The surface this nanobody (VHH) covered on nitrate reductase from Pseudomonadota lay mostly toward the C-terminal end of the target sequence: a short helix with exposed hydrophobic side chains, a loop rich in charged residues, and neighboring strands.

Target sequence: MLKTTSRNAGKIEAVRQIKDWTRERFGLDDEVPVMVAEVACGLPGCPPIETIVTFWTAPETRHAFKAFKPATDVTVDDLPPSWMKNAIISDRDDLSCC

Starting binder: QVQLVESGGGLVQPGGSLRLSCAASGFTLSSYTISWVRQAPGEGFEWVSSITRRGRVYDGDSAKGRFTTSRDDAKNTLYLQMSNLQPEDTGVYYCATFLMAYGRGGGGSWGQGTQVTVSS

Computed backbone of the complex, before any changes:
């Protein structure tokens, strides 16, 4: 119980922190949807958990980046620099792991 | 080994044209979003354009109406056709992939750049 609660609280806090960093780095208003998700990857040589961050600056304009680590291990230095904001616009079905 | 090599830069007069090339080896360009970025002397990086895996092109303000980004899948090469160049376009131009780089070093996989100088 306590162990599971502590791990869930740590992940919830990490996700919130990543959203906050993302909004600050790219100058995003509160209305911009930001999503953070962990994705499992079973491929050899790949980290078992990857963190994907997605935000939409317009209905058809999806930005995405990955950190090759669990959300709890992500730091502010894992985020792309601010000038890359429009360089990380991506097609929606380009989410292969690793 | 993954490698990007830019070429085609040079000295041109204002109003001139250049075509930059970015040859990729070790991976398939059309599997990733690829971008042109530039850096003027003493300045930070500026995003110029991107082409997505499916071929959709996004242009920055500096590129709209003057630069055309394209990709030749058979040659595994990205191009930037620049026209009506102005002194403000002077800088080192890089091609970069960002999806390969996020968790493996942060800044993307980059070429060494090609110098574009626009002056009278």
């Amino acid at each position: 119980m306590l162990k599971t609660t502590s791990r869930n609280a740590g992940k919830i806090e990490a996700v919130r922190q990543i959203k906050d960093w993302t909004r600050e780095r790219f100058g995003l208003d509160d209305e911009v949807p930001v999503m953070v998700a962990e994705v499992a990857c079973g491929l050899p040589g790949c980290p078992p958990i990857e963190t994907i961050v997605t935000f939409w600056t317009a209905p058809e304009t999806r930005h995405a980046f990955k950190a090759f680590k669990p959300a709890t291990d992500v730091t502010v230095d894992d985020l792309p620099p601010s000038w890359m904001k429009n360089a990380i616009i991506s097609d929606r079905d380009d989410l292969s792991c690793c | 080994q993954v490698q990007l090599v830019e070429s085609g830069g040079g000295l041109v007069q204002p109003g001139g044209s250049l075509r930059l090339s970015c040859a990729a080896s070790g991976f398939t360009l059309s599997s990733y979003t690829i971008s042109w970025v530039r850096q003027a002397p003493g300045e930070g990086f500026e995003w110029v354009s991107s082409i997505t895996r499916r071929g959709r092109v996004y242009d920055g303000d500096s590129a709209k109406g003057r630069f055309t980004t394209s990709r030749d899948d058979a040659k595994n090469t990205l191009y930037l056709q620049m026209s009506n160049l102005q002194p403000e376009d002077t800088g080192v131009y890089y091609c970069a992939t960002f999806l390969m780089a996020y968790g493996r070093g942060g800044g993307g996989s980059w070429g060494q750049g090609t110098q574009v100088t626009v002056s009278s």

All structures and outcomes here were computed from models of the complex, and none was measured. Residues are numbered sequentially along each chain, not by an antibody scheme. Mutations always refer to the binder, and each variant was compared with its parent, the best design up to that point.

The first variant was R53K/L99N. In CDR2, R53 had formed salt bridges with target D93 and D94, while L99 in CDR3 only grazed target A64. The variant was predicted to engage the target more tightly than the starting design and became the parent. K53 kept the bridge to D93, its backbone hydrogen-bonded to target D91, and N99 brushed D94. Binder Y58 also reached target T61. A polar residue may have suited position 99, but the two mutations could not be credited separately.

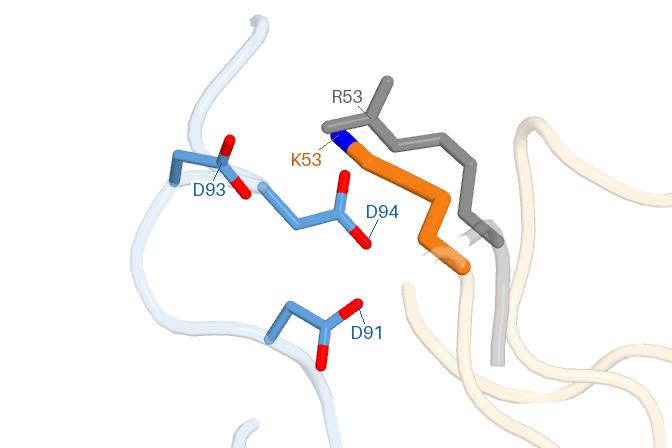
R53K near target D91, D93 and D94, with the old side chain gray, the new one orange and target residues blue. Here and below, any dashes link polar atoms that lie close in one sampled model; only those that persist from model to model count as bonds in the text.

N99D changed the asparagine that had brushed target D94. It was predicted to be highly beneficial for binding and was carried forward. D99 hydrogen-bonded to target S90, and the pose shifted: binder Y58 gained a hydrogen bond to target T61 and binder M100 met target I52, although K53 lost its salt bridge and approached the like-charged target R92. A carboxylate accepts hydrogen bonds more strongly than an amide, which probably helped anchor the new pose.

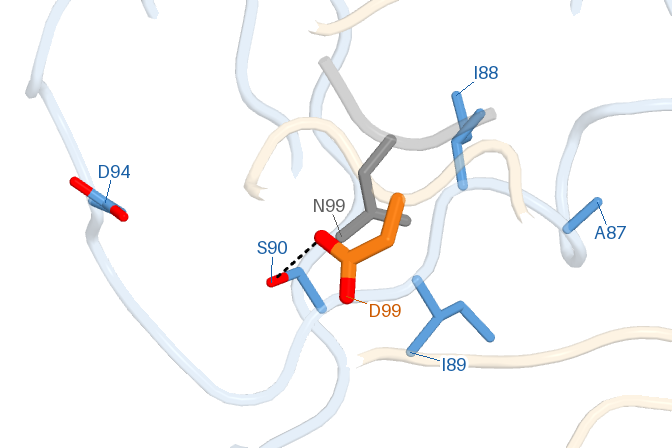
N99D with target A87, I88, I89, S90 and D94.

T33A/S35A removed two hydroxyls from CDR1. T33 had rested against target I89 and hydrogen-bonded to its backbone, while S35 lightly touched target A87. By the model's reckoning, this was a far weaker binder than the parent. No reliable pose emerged. Losing the threonine's hydrogen bond was a plausible cause, though S35A may have contributed.

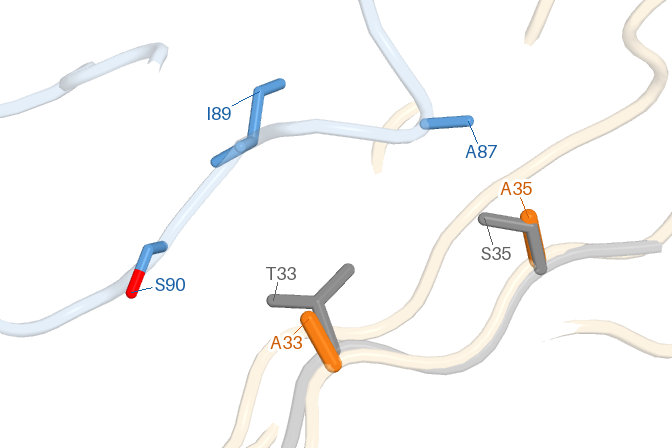
T33A/S35A laid onto the parent's pose, beside target A87, I89 and S90.

K53R/M100I restored the original arginine and altered CDR3. K53 had contacted target D91, and M100 had lain against target I52, A64, F65 and K66. According to the prediction, the pair made the binder better at holding the target, and this became the parent. R53 formed a salt bridge with D91, hydrogen-bonded to its backbone and leaned on R92 despite their like charges. I100 exchanged I52 for target L95, and binder T52 lost its hydrogen bond to D91. Either arginine's extra hydrogen-bond donors or isoleucine's branched shape could have supplied the gain.

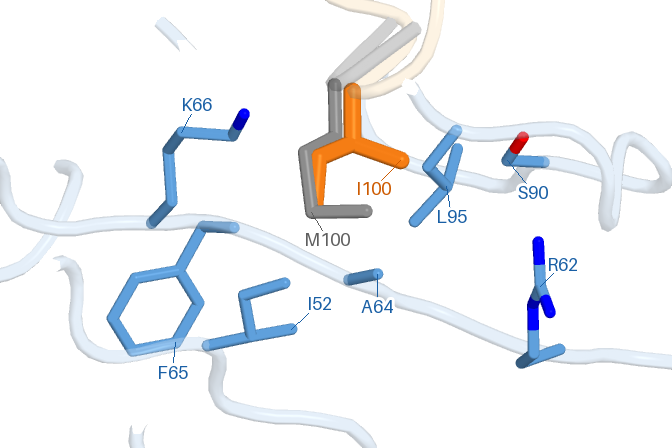
M100I with target I52, R62, A64, F65, K66, S90 and L95.

F98L/I100S reduced two hydrophobic side chains in CDR3. F98 had covered W83, M84 and A87 on the target helix, and I100 had contacted target A64, F65, K66 and L95. The modelled variant engaged the target far less tightly than the parent, and could not be placed with confidence. Together the mutations probably removed too much nonpolar surface.

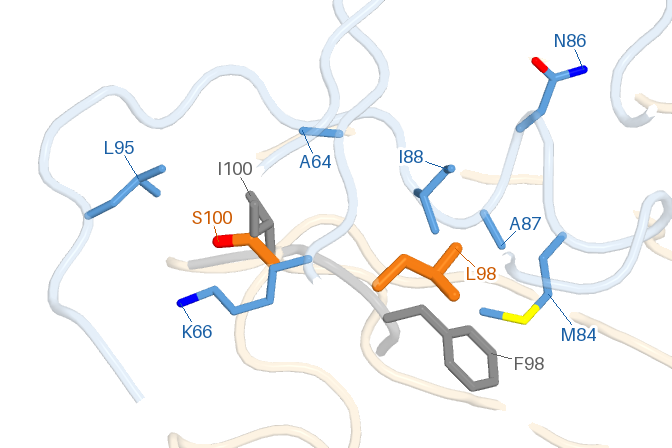
F98L/I100S laid onto the parent's pose, with target A64, K66, M84, N86, A87, I88 and L95.

R53Y/D99N replaced the arginine paired with target D91 and the aspartate bonded to target S90. The combination was predicted to be detrimental to binding. Y53 lay against target R92 and bonded to D91 through its own backbone, but could not form a salt bridge, and N99 made no lasting contact. The pose shifted, breaking the bond from binder Y58 to target T61, while binder T52 and R54 gained bonds to D91. The result agreed with the earlier preference for aspartate at 99, leaving tyrosine's own effect uncertain.

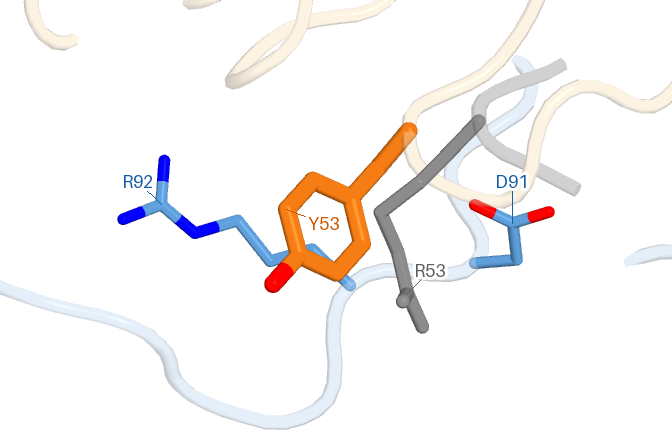
R53Y beside target D91 and R92.

Y58V shortened a CDR2 residue that had touched target T61 and I89 and hydrogen-bonded to T61. The model rated it a much weaker binder than the parent. Valine kept only the I89 contact, and in the shifted pose binder W47 left target W83 and binder S31 lost its bond to target R92. Tyrosine's reach and hydroxyl apparently helped hold the binder's orientation.

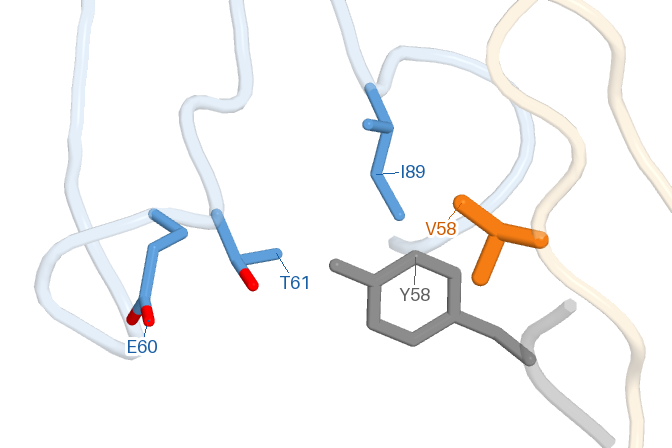
Y58V with target E60, T61 and I89.

In Y32I/R104E, the CDR1 tyrosine had only skimmed target R92, and the CDR3 arginine had rested on target C98. The prediction was that the pair made the binder much worse at holding the target. I32 had no stable contact, and E104 just reached target F68. Binder D99 also lay less closely against target S90, and I100 lost target L95. Added negative charge near the acidic target loop, or poorer support for the binder's own loops, might have been responsible.

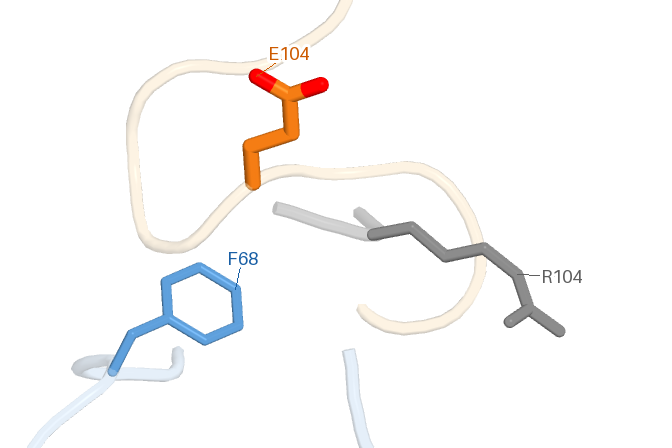
R104E near target F68, with the parent laid onto the variant's pose.

S50E/G105E introduced two glutamates. S50 in CDR2 had hydrogen-bonded to the backbone of target N86, and G105 in CDR3 lay at the margin of target F68 and C98. The variant was expected to engage the target far less tightly than the parent. The model found no dependable pose. Glutamate may have crowded the helix at 50 or restricted the loop at 105.

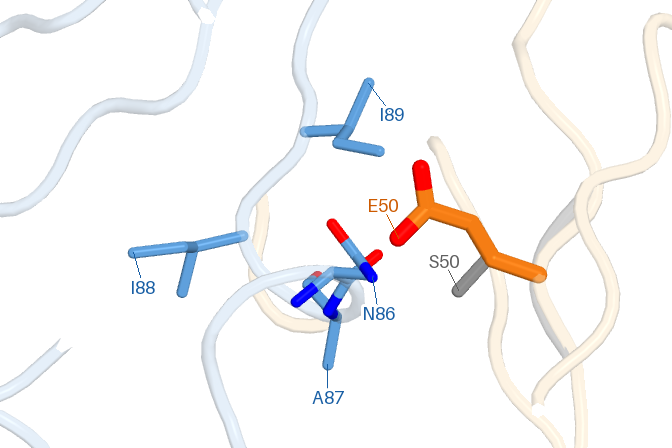
S50E laid onto the parent's pose, with target N86, A87, I88 and I89.

T33W altered, on its own, the threonine that touched target I89 and bonded to its backbone. It was predicted to be severely detrimental to binding, and the binder's placement became uncertain. The bulky indole probably could not fit where the small hydroxyl had approached the target's main chain. Like alanine, it lacked that hydroxyl.

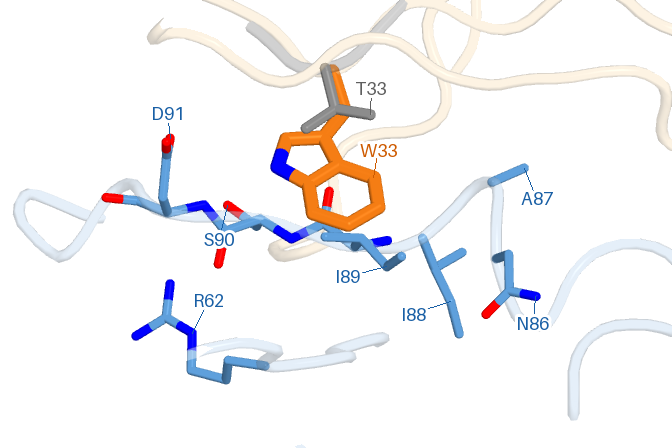
T33W laid onto the parent's pose, with target R62 and N86 through D91.

G103L added a side chain at a CDR3 position that had scarcely met target C98. By the model's reckoning, the variant was about as good a binder as the parent, which was retained. Leucine made glancing contacts with target K66, F68 and C98. Binder I100 gained target I52, while binder R104 lost C98. This edge of the interface seemed to have spare room but little to reward filling it.

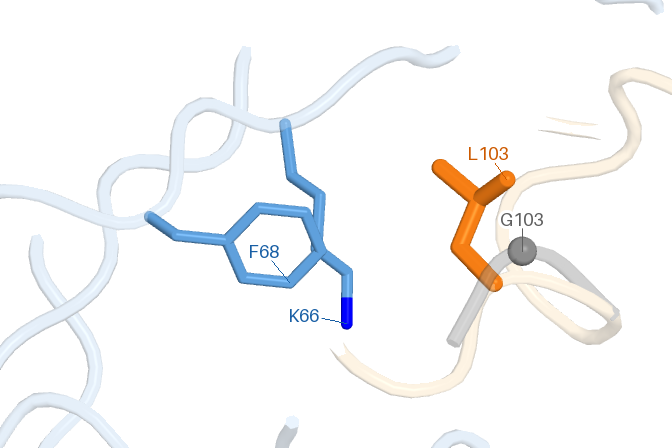
G103L beside target K66 and F68.

F98W enlarged the ring that sat against target W83, M84 and A87. According to the prediction, it left the binder far worse at holding the target. Tryptophan contacted target L79, P80, P81, M84 and I88 instead, and the pose shifted, separating binder W47 from W83 and binder S31 from target R92. The larger ring found new neighbors, but apparently at the expense of the surrounding fit.

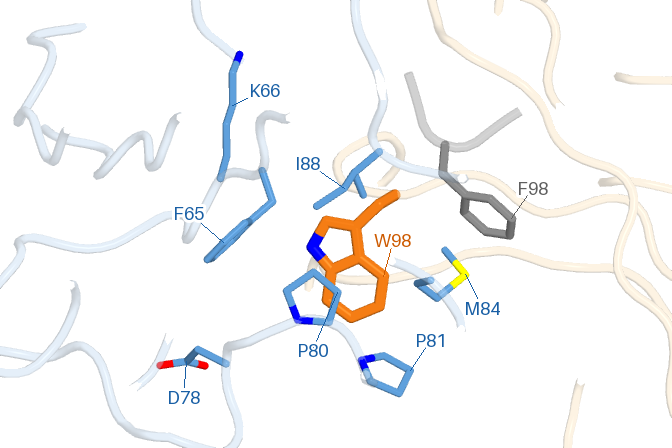
F98W with target F65, K66, D78, P80, P81, M84 and I88.

D99S/I100T changed the aspartate bonded to target S90 and the isoleucine spanning target A64, F65, K66 and L95. The computed variant engaged the target much less tightly than the parent. S99 merely brushed target D94, and T100 kept only K66. Binder S31 and A101 also lost interactions with target R92. The small hydroxyl side chains seemed unable to replace the carboxylate and the hydrophobic bulk, though their separate costs were unknown.

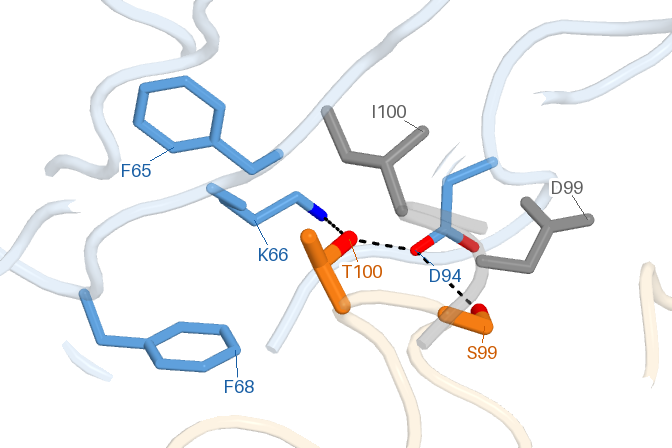
D99S/I100T with target F65, K66, F68 and D94, the parent laid onto the variant's pose.

S31G removed the side chain of a CDR1 residue whose backbone hydrogen-bonded to target R92. It was predicted to be roughly neutral for binding, and the parent was kept. Glycine made the same bond, suggesting that the serine side chain contributed little.

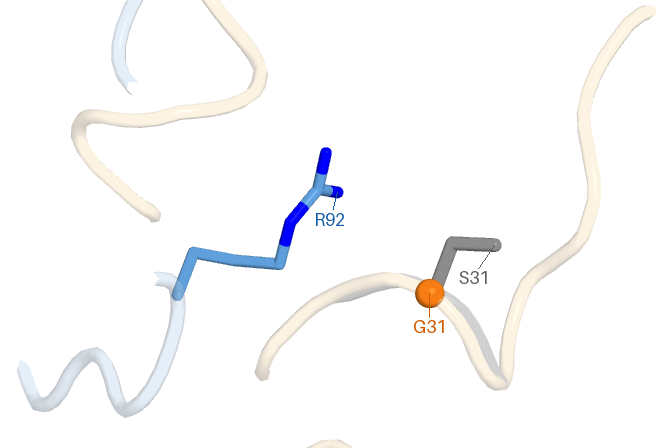
S31G beside target R92.

S31W placed a large ring at that same position, where serine had bonded to target R92. The model judged this a far weaker binder than the parent. W31 only grazed R92, the backbone bond disappeared, and binder R53 lay less snugly against target D91. Since serine and glycine both permitted the bond, bulk probably prevented the close approach it required.

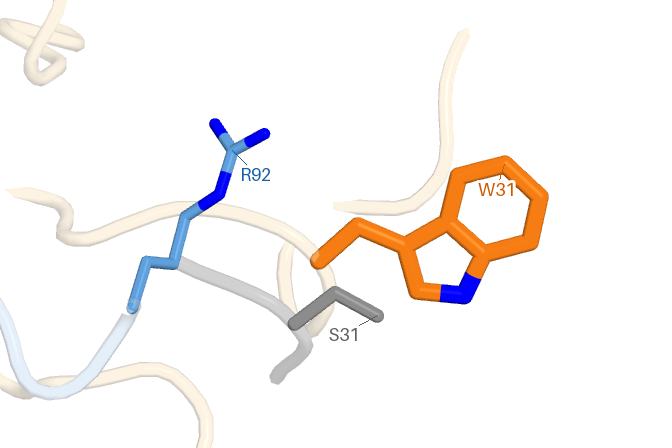
S31W beside target R92.

Y58M replaced the tyrosine that contacted target T61 and I89 with a long, flexible side chain. It was predicted to make the binder much worse at holding the target. Like valine, methionine retained only I89 and the pose shifted. Binder S50 lost its bond to target N86, and R53 loosened against target D91 and R92. Hydrophobic length apparently could not substitute for a rigid ring with a hydroxyl.

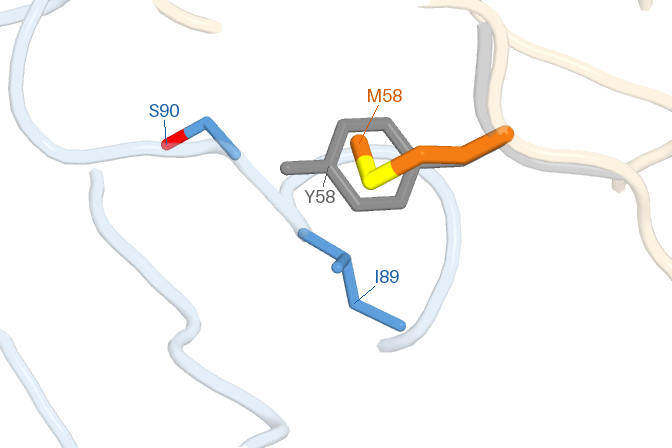
Y58M with target I89 and S90, the parent laid onto the variant's pose.

The best design overall came from the K53R/M100I variant. With position 53 back to arginine, it differed from the start only by L99D/M100I. It was predicted to bind far better than the starting design, with a confidently modelled interface.

Final binder: QVQLVESGGGLVQPGGSLRLSCAASGFTLSSYTISWVRQAPGEGFEWVSSITRRGRVYDGDSAKGRFTTSRDDAKNTLYLQMSNLQPEDTGVYYCATFDIAYGRGGGGSWGQGTQVTVSS

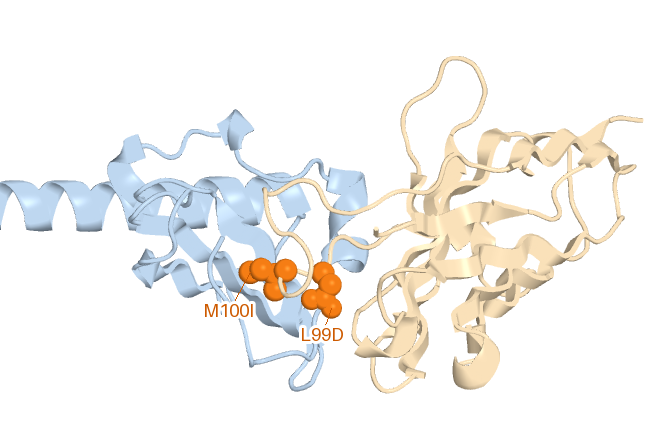
The final complex, with the target pale blue, the binder pale orange and side chains that differ from the start as orange spheres.

The predictions favored a binder that covered the target helix with hydrophobic side chains and met the following loop with well-placed hydrogen bonds. Binder framework residues V37, F45, W47 and W110, none of them varied, surrounded target W83, and phenylalanine at 98 fitted the helix better than tryptophan. The clearest preferences were for aspartate at 99, facing target S90, and tyrosine at 58, reaching target T61 and I89.

With less certainty, because they rested largely on paired mutations, the predictions favored a hydrophobic residue such as isoleucine at 100 against target A64, F65, K66 and L95, arginine at 53 beside target D91, and small hydroxyl residues at 33 and 50 for the backbone of target I89 and N86. Binder position 31 accepted serine or glycine, and 103 tolerated leucine. The changes to avoid were bulk at 31, 33 or 98, loss of the tyrosine at 58 or the aspartate at 99 and, more tentatively, small polar residues at 100 and glutamate at 50, 104 or 105.